Mutating a helical minibinder against Mediator subunit 9

The surface covered by this binder lies along the helices of Mediator of RNA polymerase II transcription subunit 9 from Galdieria. It is rich in leucine and phenylalanine, with polar and charged side chains among them. The binder has 68 residues and lays two helices against it.

Target sequence: MEDDDFLSSSRLQNLLLQLFKQFGDFCRLLASATEEREEDLEKILENILSELSQVKQSFHQHIEKLKPVTAVERNAQLSQMRLMLLESRIARIREELQNIIRNQEREERS

Starting binder sequence: DIDDALDDFDEVVVDFKRSLVEAFEIVSGADEETREELLDHVEEEFDNMLDVFEELLEIIEEAEEELE

Computed backbone of the complex, before any changes:
């Protein structure tokens, strides 16, 4: 819901949460299919592409830090493995996407 | 392992980016059926990326346990 100081030290977690939100917005605008939303859709697309590059880089950097770290530094970095809590966030984004699709199907029936 | 999972993640990221660009390029002239197909495609690629991301997180978690 909000940044948790306990878990908020991970730049990767923040990038992933932002990416998931932007993708949901992209799908919603894609479904609406209005010509006036094309500039908004393009802007969101550019943001997603940039954020994906940052996420990819963050994973590469994170993994490189794991390989050469001492046991003490490794434990501090592995405590950042609270990425498991991000799992529930991923599930919510998948649910939001399913709701967008369900709402479109309901509009077609009515 | 971690290196293999990261390579898989890099690949699905490229595929996901490609699906988004294709959807954006097609949607402006698309009818309702085509829009639905584009949504299905981008959602599928996003799910593929999430699956590989979850595998990568699990591998990282296992590496933590082995270093105990």
């Amino acid at each position: 819901m909000e940044d948790d100081d306990f878990l908020s030290s991970s730049r990767l977690q923040n990038l992933l949460l932002q990416l998931f939100k932007q993708f949901g917005d992209f799908c919603r605008l894609l479904a609406s299919a209005t010509e006036e939303r094309e500039e908004d859709l393009e802007k969101i697309l550019e943001n997603i592409l940039s954020e994906l590059s940052q996420v990819k880089q963050s994973f590469h950097q994170h993994i490189e830090k794991l390989k050469p770290v001492t046991a003490v530094e490794r434990n501090a970095q592995l405590s950042q493995m609270r990425l498991m809590l991000l799992e529930s966030r991923i599930a919510r984004i998948r649910e939001e996407l399913q709701n967008i699709i369900r709402n479109q199907e309901r509009e077609e029936r009515s | 392992d971690i290196d293999d999972a990261l390579d898989d993640f890099d690949e699905v990221v490229v595929d996901f980016k490609r699906s988004l660009v294709e959807a954006f390029e097609i949607v402006s002239g698309a009818d309702e059926e085509t829009r639905e197909e584009l949504l299905d495609h981008v959602e599928e690629e996003f799910d593929n990326m999430l699956d590989v991301f979850e595998e990568l997180l699990e591998i990282i978690e296992e590496a933590e346990e082995e270093l105990e």

All structures and binding effects described here come from computation, not experiment. Each mutant is built from the running best, initially the starting binder, and compared with it.

With glutamate in place of Asp10, in the binder's first helix, predicted affinity decreases sharply. Asp10 rests against target Lys56 and forms a hydrogen bond with target His60, whereas the mutant has no reliable bound structure. Glutamate keeps the charge but adds a methylene group, so the site probably depends on the reach of the carboxylate.

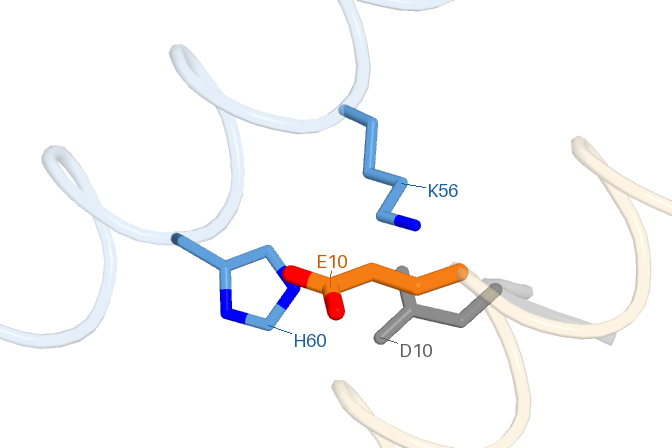
Glutamate replacing Asp10 near target Lys56 and His60, overlaid on the earlier pose, with the old side chain gray, the new one orange and target residues blue. In every panel, a dashed line is a polar contact in that particular model; a bond that most other predictions lack is treated as absent in the text.

The next mutant has tyrosine in place of Leu20, valine in place of Leu38, isoleucine in place of Glu54 and arginine in place of Glu68. It is predicted to bind far worse, and its position on the target is uncertain. Leu20, in the first helix, sits among target Phe23, Phe26, Leu45 and Ile48, while the other three only graze the target. Tyrosine may crowd that nonpolar pocket, but it is not tested alone.

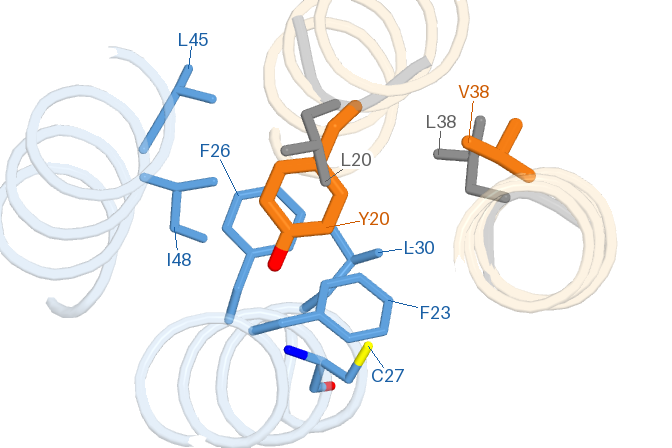
Tyrosine at 20 and valine at 38, overlaid on the earlier pose near target Phe23, Phe26, Leu30 and Leu45.

Combining histidine in place of Leu6, phenylalanine in place of Ala23, tryptophan in place of Phe46 and isoleucine in place of Phe53 is predicted to be very harmful. In the first helix, Leu6 meets target His60 and Ile63, and Ala23 meets target Phe26 and Leu30. In the second, Phe46 contacts target Phe20, Phe23 and Leu97, and Phe53 contacts target Leu16 and Phe59. No convincing complex emerges, and any of these reshaped side chains could be responsible.

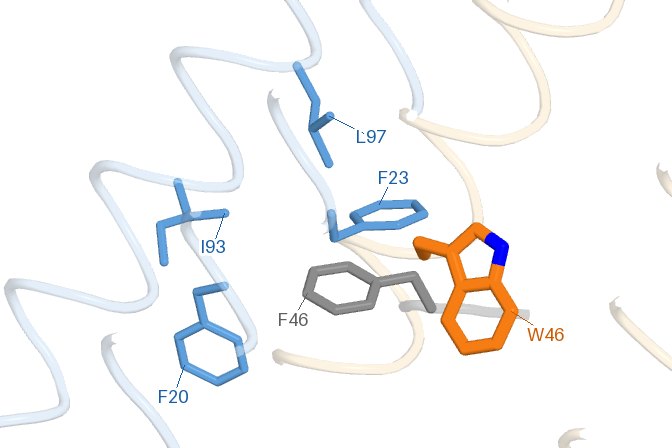
Tryptophan replacing Phe46, overlaid on the earlier pose beside target Phe20, Phe23, Ile93 and Leu97.

Glutamine in place of both Glu32 and Glu61, aspartate in place of Arg35 and serine in place of Leu50, all in the second helix, give a large decrease in predicted affinity. The binding mode becomes unclear. Leu50 lies against target Phe20 and Arg94, and serine would supply much less nonpolar surface. Reversing the charge of Arg35, which skirts target Leu30, Ala31 and Ala33, could also contribute.

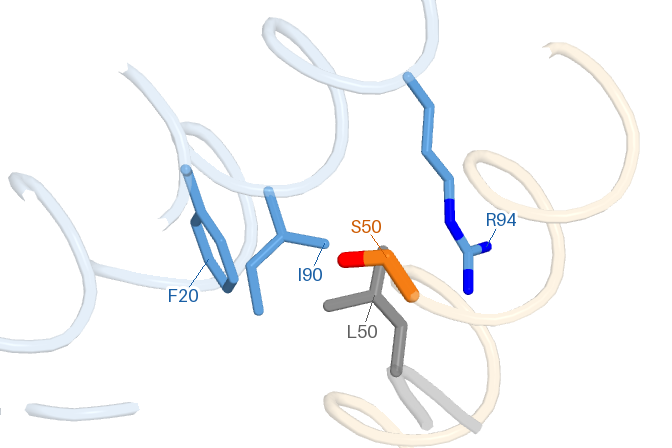
Serine replacing Leu50, overlaid on the earlier pose near target Phe20, Ile90 and Arg94.

Isoleucine in place of Leu6 is predicted to be deleterious. Leucine touches target His60 and Ile63, but isoleucine retains only the Ile63 contact. The two are isomers, which suggests that where the side chain branches matters here.

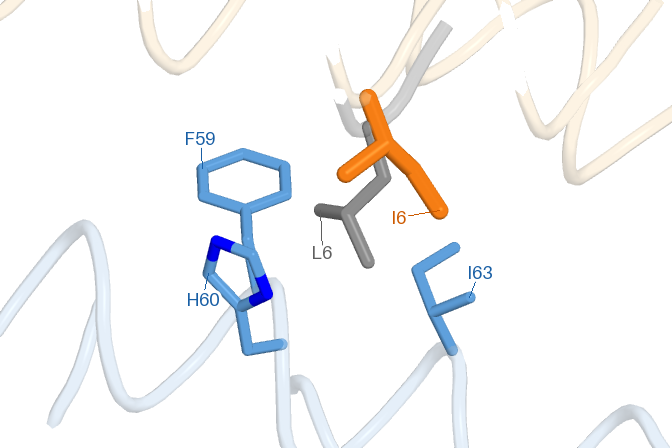
Isoleucine replacing Leu6 beside target Phe59, His60 and Ile63.

Predicted affinity decreases with tyrosine in place of Glu61. The glutamate brushes target Met84, and the tyrosine brushes target Gln80 instead. The ring finds no substantial packing, and these marginal contacts do not explain the loss.

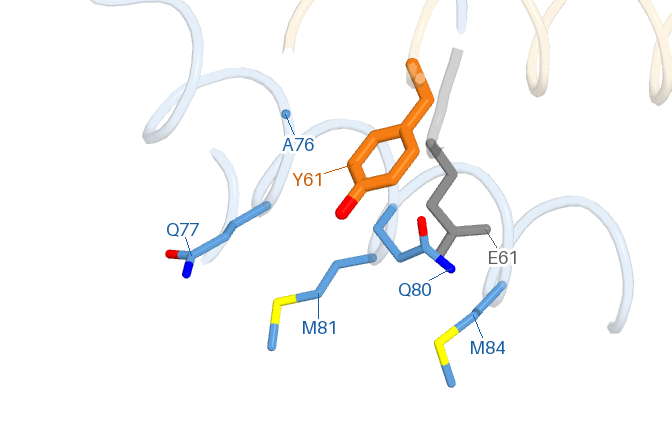
Tyrosine replacing Glu61 near target Gln80, Met81 and Met84.

Aspartate in place of Glu32 is predicted to be neutral. Glu32 lies near the like charge of target Glu108, while the shorter aspartate has no persistent partner. Any repulsion it relieves is apparently minor, and the running best keeps glutamate.

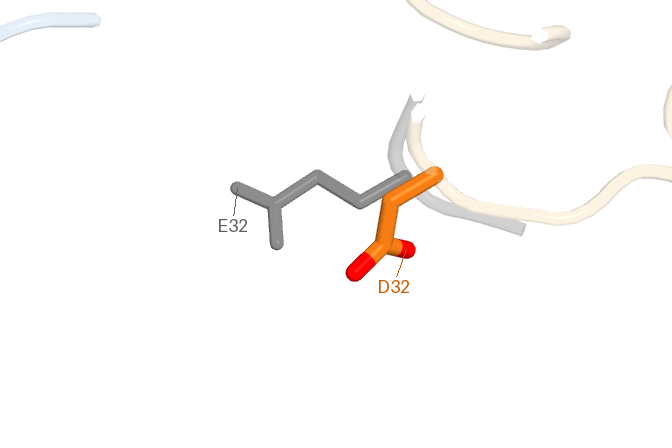
Aspartate replacing Glu32, with the old binder overlaid on the new pose and no target residue near enough to draw.

A mutant with alanine in place of Leu56 is predicted to bind much worse. Leu56, in the second helix, presses against target Phe59, and the alanine mutant cannot be placed with confidence. A methyl group is probably too short to cover the aromatic ring.

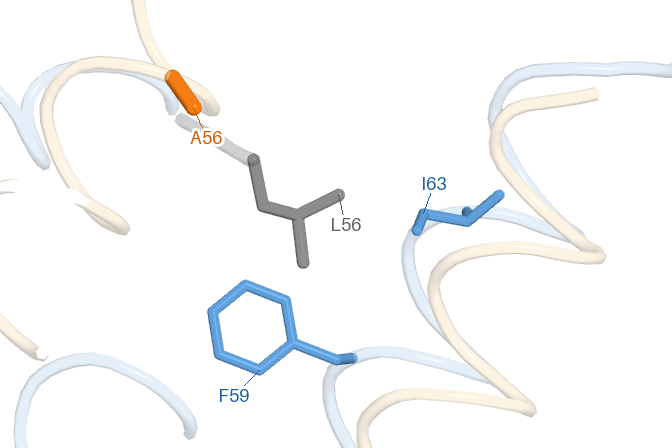
Alanine replacing Leu56, overlaid on the earlier pose near target Phe59 and Ile63.

Isoleucine in place of Lys17, lysine in place of Glu32, arginine in place of Phe46 and tryptophan in place of Glu64 are together predicted to be highly deleterious. No dependable pose remains. Lys17, in the first helix, lies along target Leu49 and Leu52 and donates a hydrogen bond to target Ser53, which isoleucine cannot do. Arginine at 46 would bring charge among target Phe20, Phe23 and Leu97. Both are plausible causes, although the more peripheral mutations cannot be excluded.

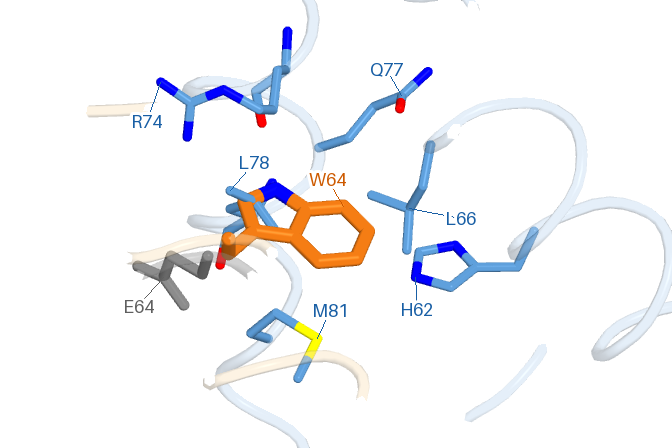
Tryptophan replacing Glu64, overlaid on the earlier pose near target His62, Leu66, Arg74 and Leu78.

With lysine in place of Phe53, predicted affinity decreases greatly. The phenylalanine contacts target Leu16 and Phe59, while the lysine mutant has no well-defined complex. Burying a charge among these nonpolar groups is likely to be costly.

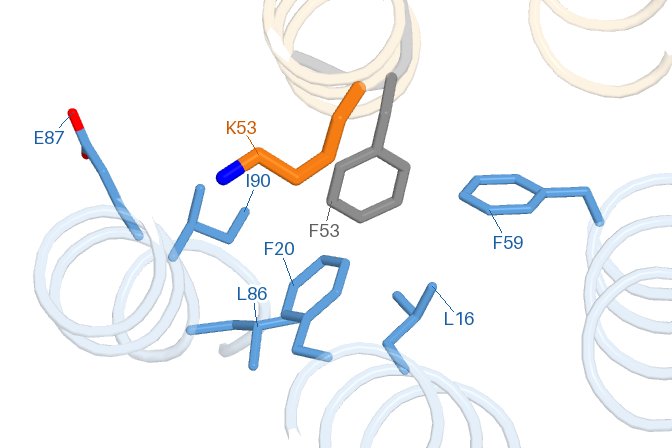
Lysine replacing Phe53, overlaid on the earlier pose near target Leu16, Phe20 and Phe59.

Another mutant carries leucine in place of Val27, methionine in place of Leu39, serine in place of Asp47 and alanine in place of Glu61. It is predicted to bind far worse, and its docking is unresolved. Val27 and Leu39 approach target Leu30 from different helices, with Leu39 also touching target Cys27, and Asp47 forms a salt bridge with target Arg94. Crowding around Leu30 and loss of the ion pair cannot be told apart.

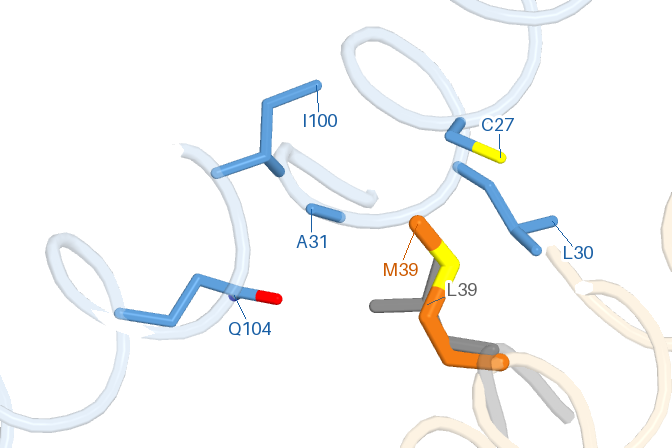
Methionine replacing Leu39, overlaid on the earlier pose beside target Cys27, Leu30 and Ala31.

Tryptophan in place of Phe24 is predicted to be very harmful. Phe24, late in the first helix, fits against target Glu38, Leu41, Glu42 and Leu45. The mutant yields no trustworthy pose, perhaps because the larger indole ring lacks room.

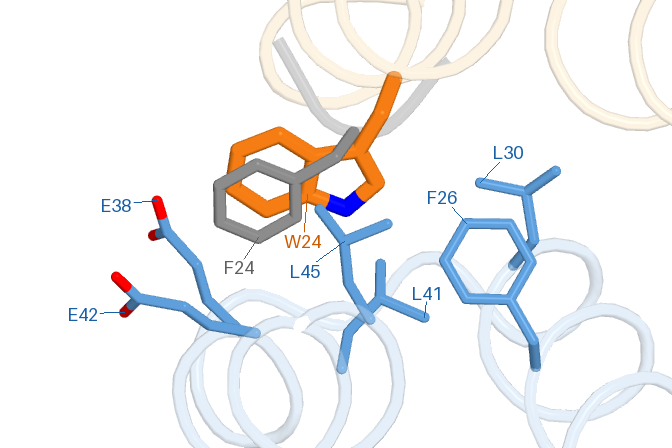
Tryptophan replacing Phe24, overlaid on the earlier pose among target Glu38, Leu41, Glu42 and Leu45.

Methionine in place of Arg35 causes a steep decrease in predicted affinity. Arginine only skims target Leu30, Ala31 and Ala33, yet without it the bound arrangement is uncertain. Such light contacts do not account for so large an effect.

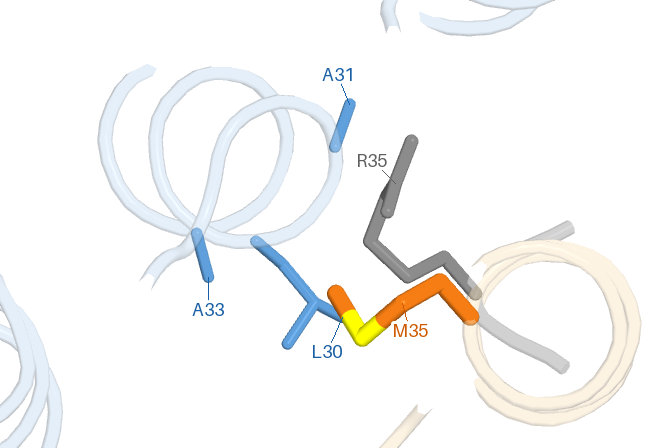
Methionine replacing Arg35 near target Leu30, Ala31 and Ala33.

With alanine in place of Val42, the binder is predicted to bind much worse. Val42, in the second helix, abuts target Phe23, and the mutant lacks a credible complex. Removing two methyl groups may leave a gap beside that ring.

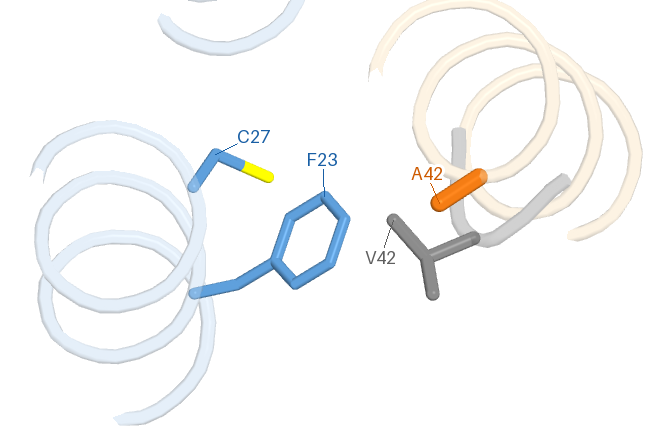
Alanine replacing Val42, overlaid on the earlier pose near target Phe23 and Cys27.

Aspartate in place of Glu61 is predicted to be harmless, though no improvement. A glancing contact with target Met84 gives way to packing against target Gln80, while binder Glu58 comes near the like charge of target Glu87. These effects may cancel or simply be small. The running best is unchanged.

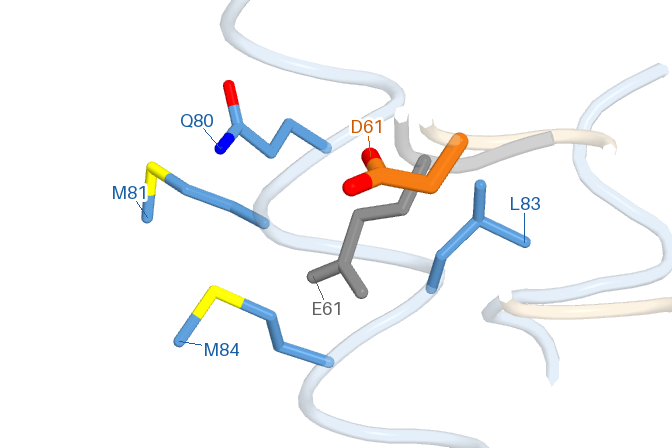
Aspartate replacing Glu61 near target Gln80, Met81, Leu83 and Met84.

Predicted affinity decreases steeply for tryptophan in place of Phe16, arginine in place of Glu36, tyrosine in place of Leu57 and glutamate in place of Leu67. The mutant has no settled pose. Phe16, in the first helix, contacts target Phe23 and Leu52, and Leu57, in the second, contacts target Phe59. Bulkier rings may fit poorly at either site. Arginine at 36 might be expected to suit nearby target Glu108, but its own effect is hidden.

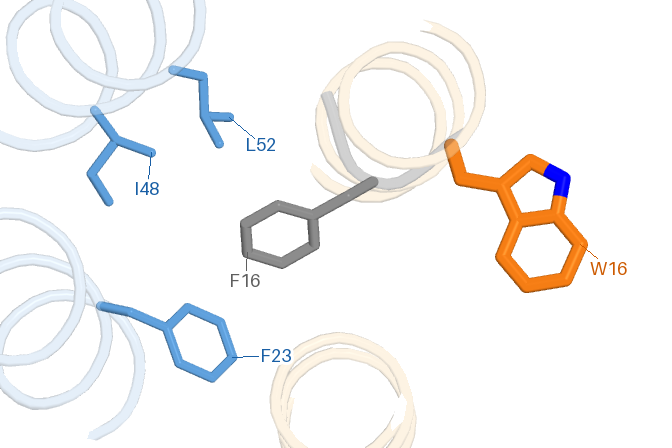
Tryptophan replacing Phe16, overlaid on the earlier pose beside target Phe23, Ile48 and Leu52.

Serine in place of Leu56 is predicted to be strongly deleterious. Leucine's packing against target Phe59 gives way to an ill-defined complex, as it does with alanine. The two mutants together suggest that this position needs a sizeable nonpolar side chain.

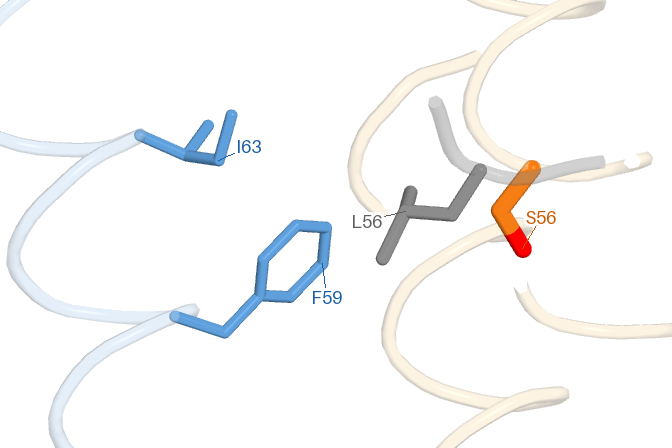
Serine replacing Leu56 near target Phe59 and Ile63.

Valine in place of Leu39 is predicted to be beneficial. Leucine touches target Cys27 and Leu30, whereas valine touches target Leu30 and Ala31. Binder Arg35 now packs against Ala31 too, although binder Ala23 loses target Phe26. The shorter side chain may let the start of the second helix settle closer. This mutant becomes the running best.

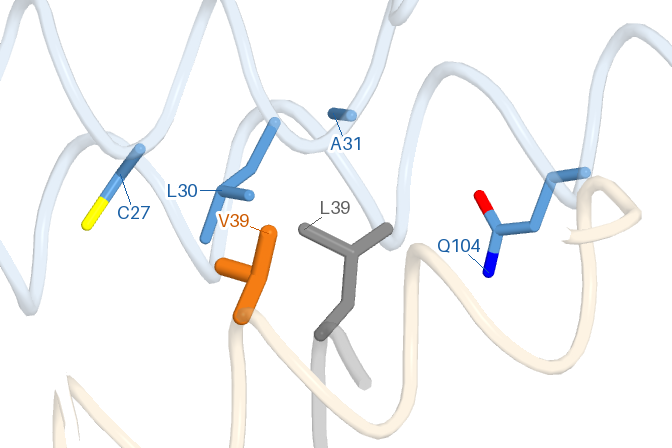
Valine replacing Leu39 near target Cys27, Leu30 and Ala31.

On that background, valine in place of Phe24, phenylalanine in place of Ser28, and tryptophan in place of both Phe53 and Glu58 increase predicted affinity. Val24 keeps target Leu41 and Leu45, gives up target Glu38 and Glu42, and gains target Phe26. In the binder's loop, where Ser28 has no lasting contact, Phe28 reaches target Ala33, Thr34, Glu38 and Leu41, plausibly using room freed at position 24. Phe53 touches only target Leu16 in the running best, but Trp53 also meets target Leu19, Leu52 and Val55. Neither residue at 58 engages the target steadily. Elsewhere, binder Leu56 gains target Ile63 and binder Leu20 loses target Phe23. No single mutation can be credited, and all four are carried forward.

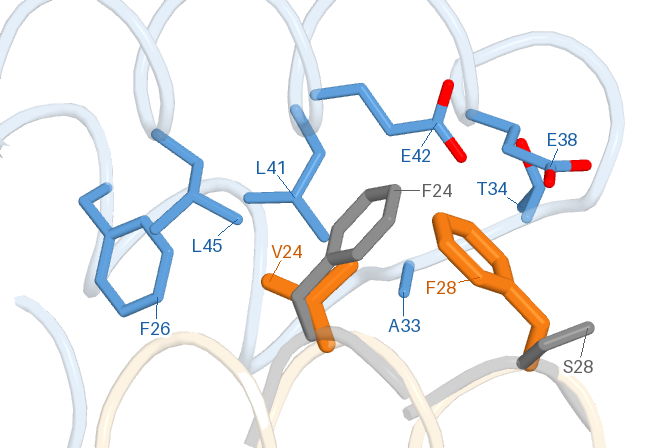
Valine replacing Phe24 and phenylalanine replacing Ser28, near target Phe26, Ala33, Thr34, Glu38, Leu41 and Leu45.

This mutant, with Val24, Phe28, Val39, Trp53 and Trp58, is the best overall. It is predicted to bind far better than the starting binder, with a confidently modelled interface.

Final binder sequence: DIDDALDDFDEVVVDFKRSLVEAVEIVFGADEETREELVDHVEEEFDNMLDVWEELLWIIEEAEEELE

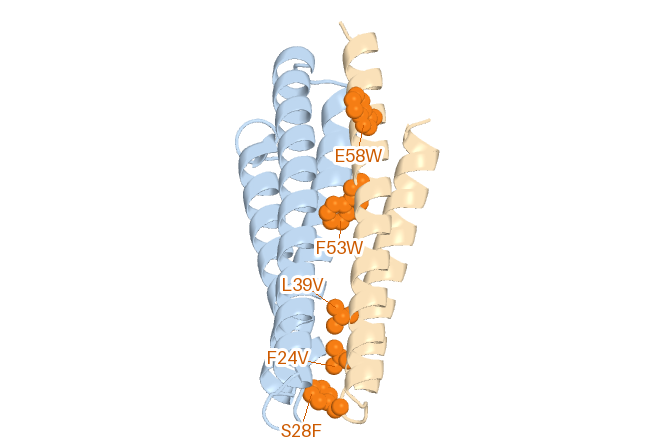
The final complex, with the target pale blue, the binder pale orange and side chains that differ from the start shown as orange spheres.

Against this target, the predictions favor a long, closely fitted nonpolar face. Binder Phe16, Leu20, Val42 and Phe46 cover the region around target Phe20, Phe23, Phe26 and Leu52, while Leu6, Phe9, Leu56, Leu57 and Ile60 surround target Phe59 and Ile63. Single mutations support leucine at 6 and 56, valine at 39 and 42, and an uncharged ring over lysine at 53. Valine at 24, phenylalanine at 28 and tryptophan at 53 are supported only as a group, together with Trp58.

Among polar residues, the predictions favor keeping Asp10 for its hydrogen bond to target His60, and Arg35, which in the final model bonds to the backbone of target Ala31. Lys17 retains its bond to target Ser53 but is never tested alone. Positions 32 and 61 accept either acidic residue. The changes the predictions argue against are shrinking 42 or 56, enlarging 24, lengthening 10, branching 6 closer to the backbone, putting methionine at 35, burying a charge at 53 and placing tyrosine at 61.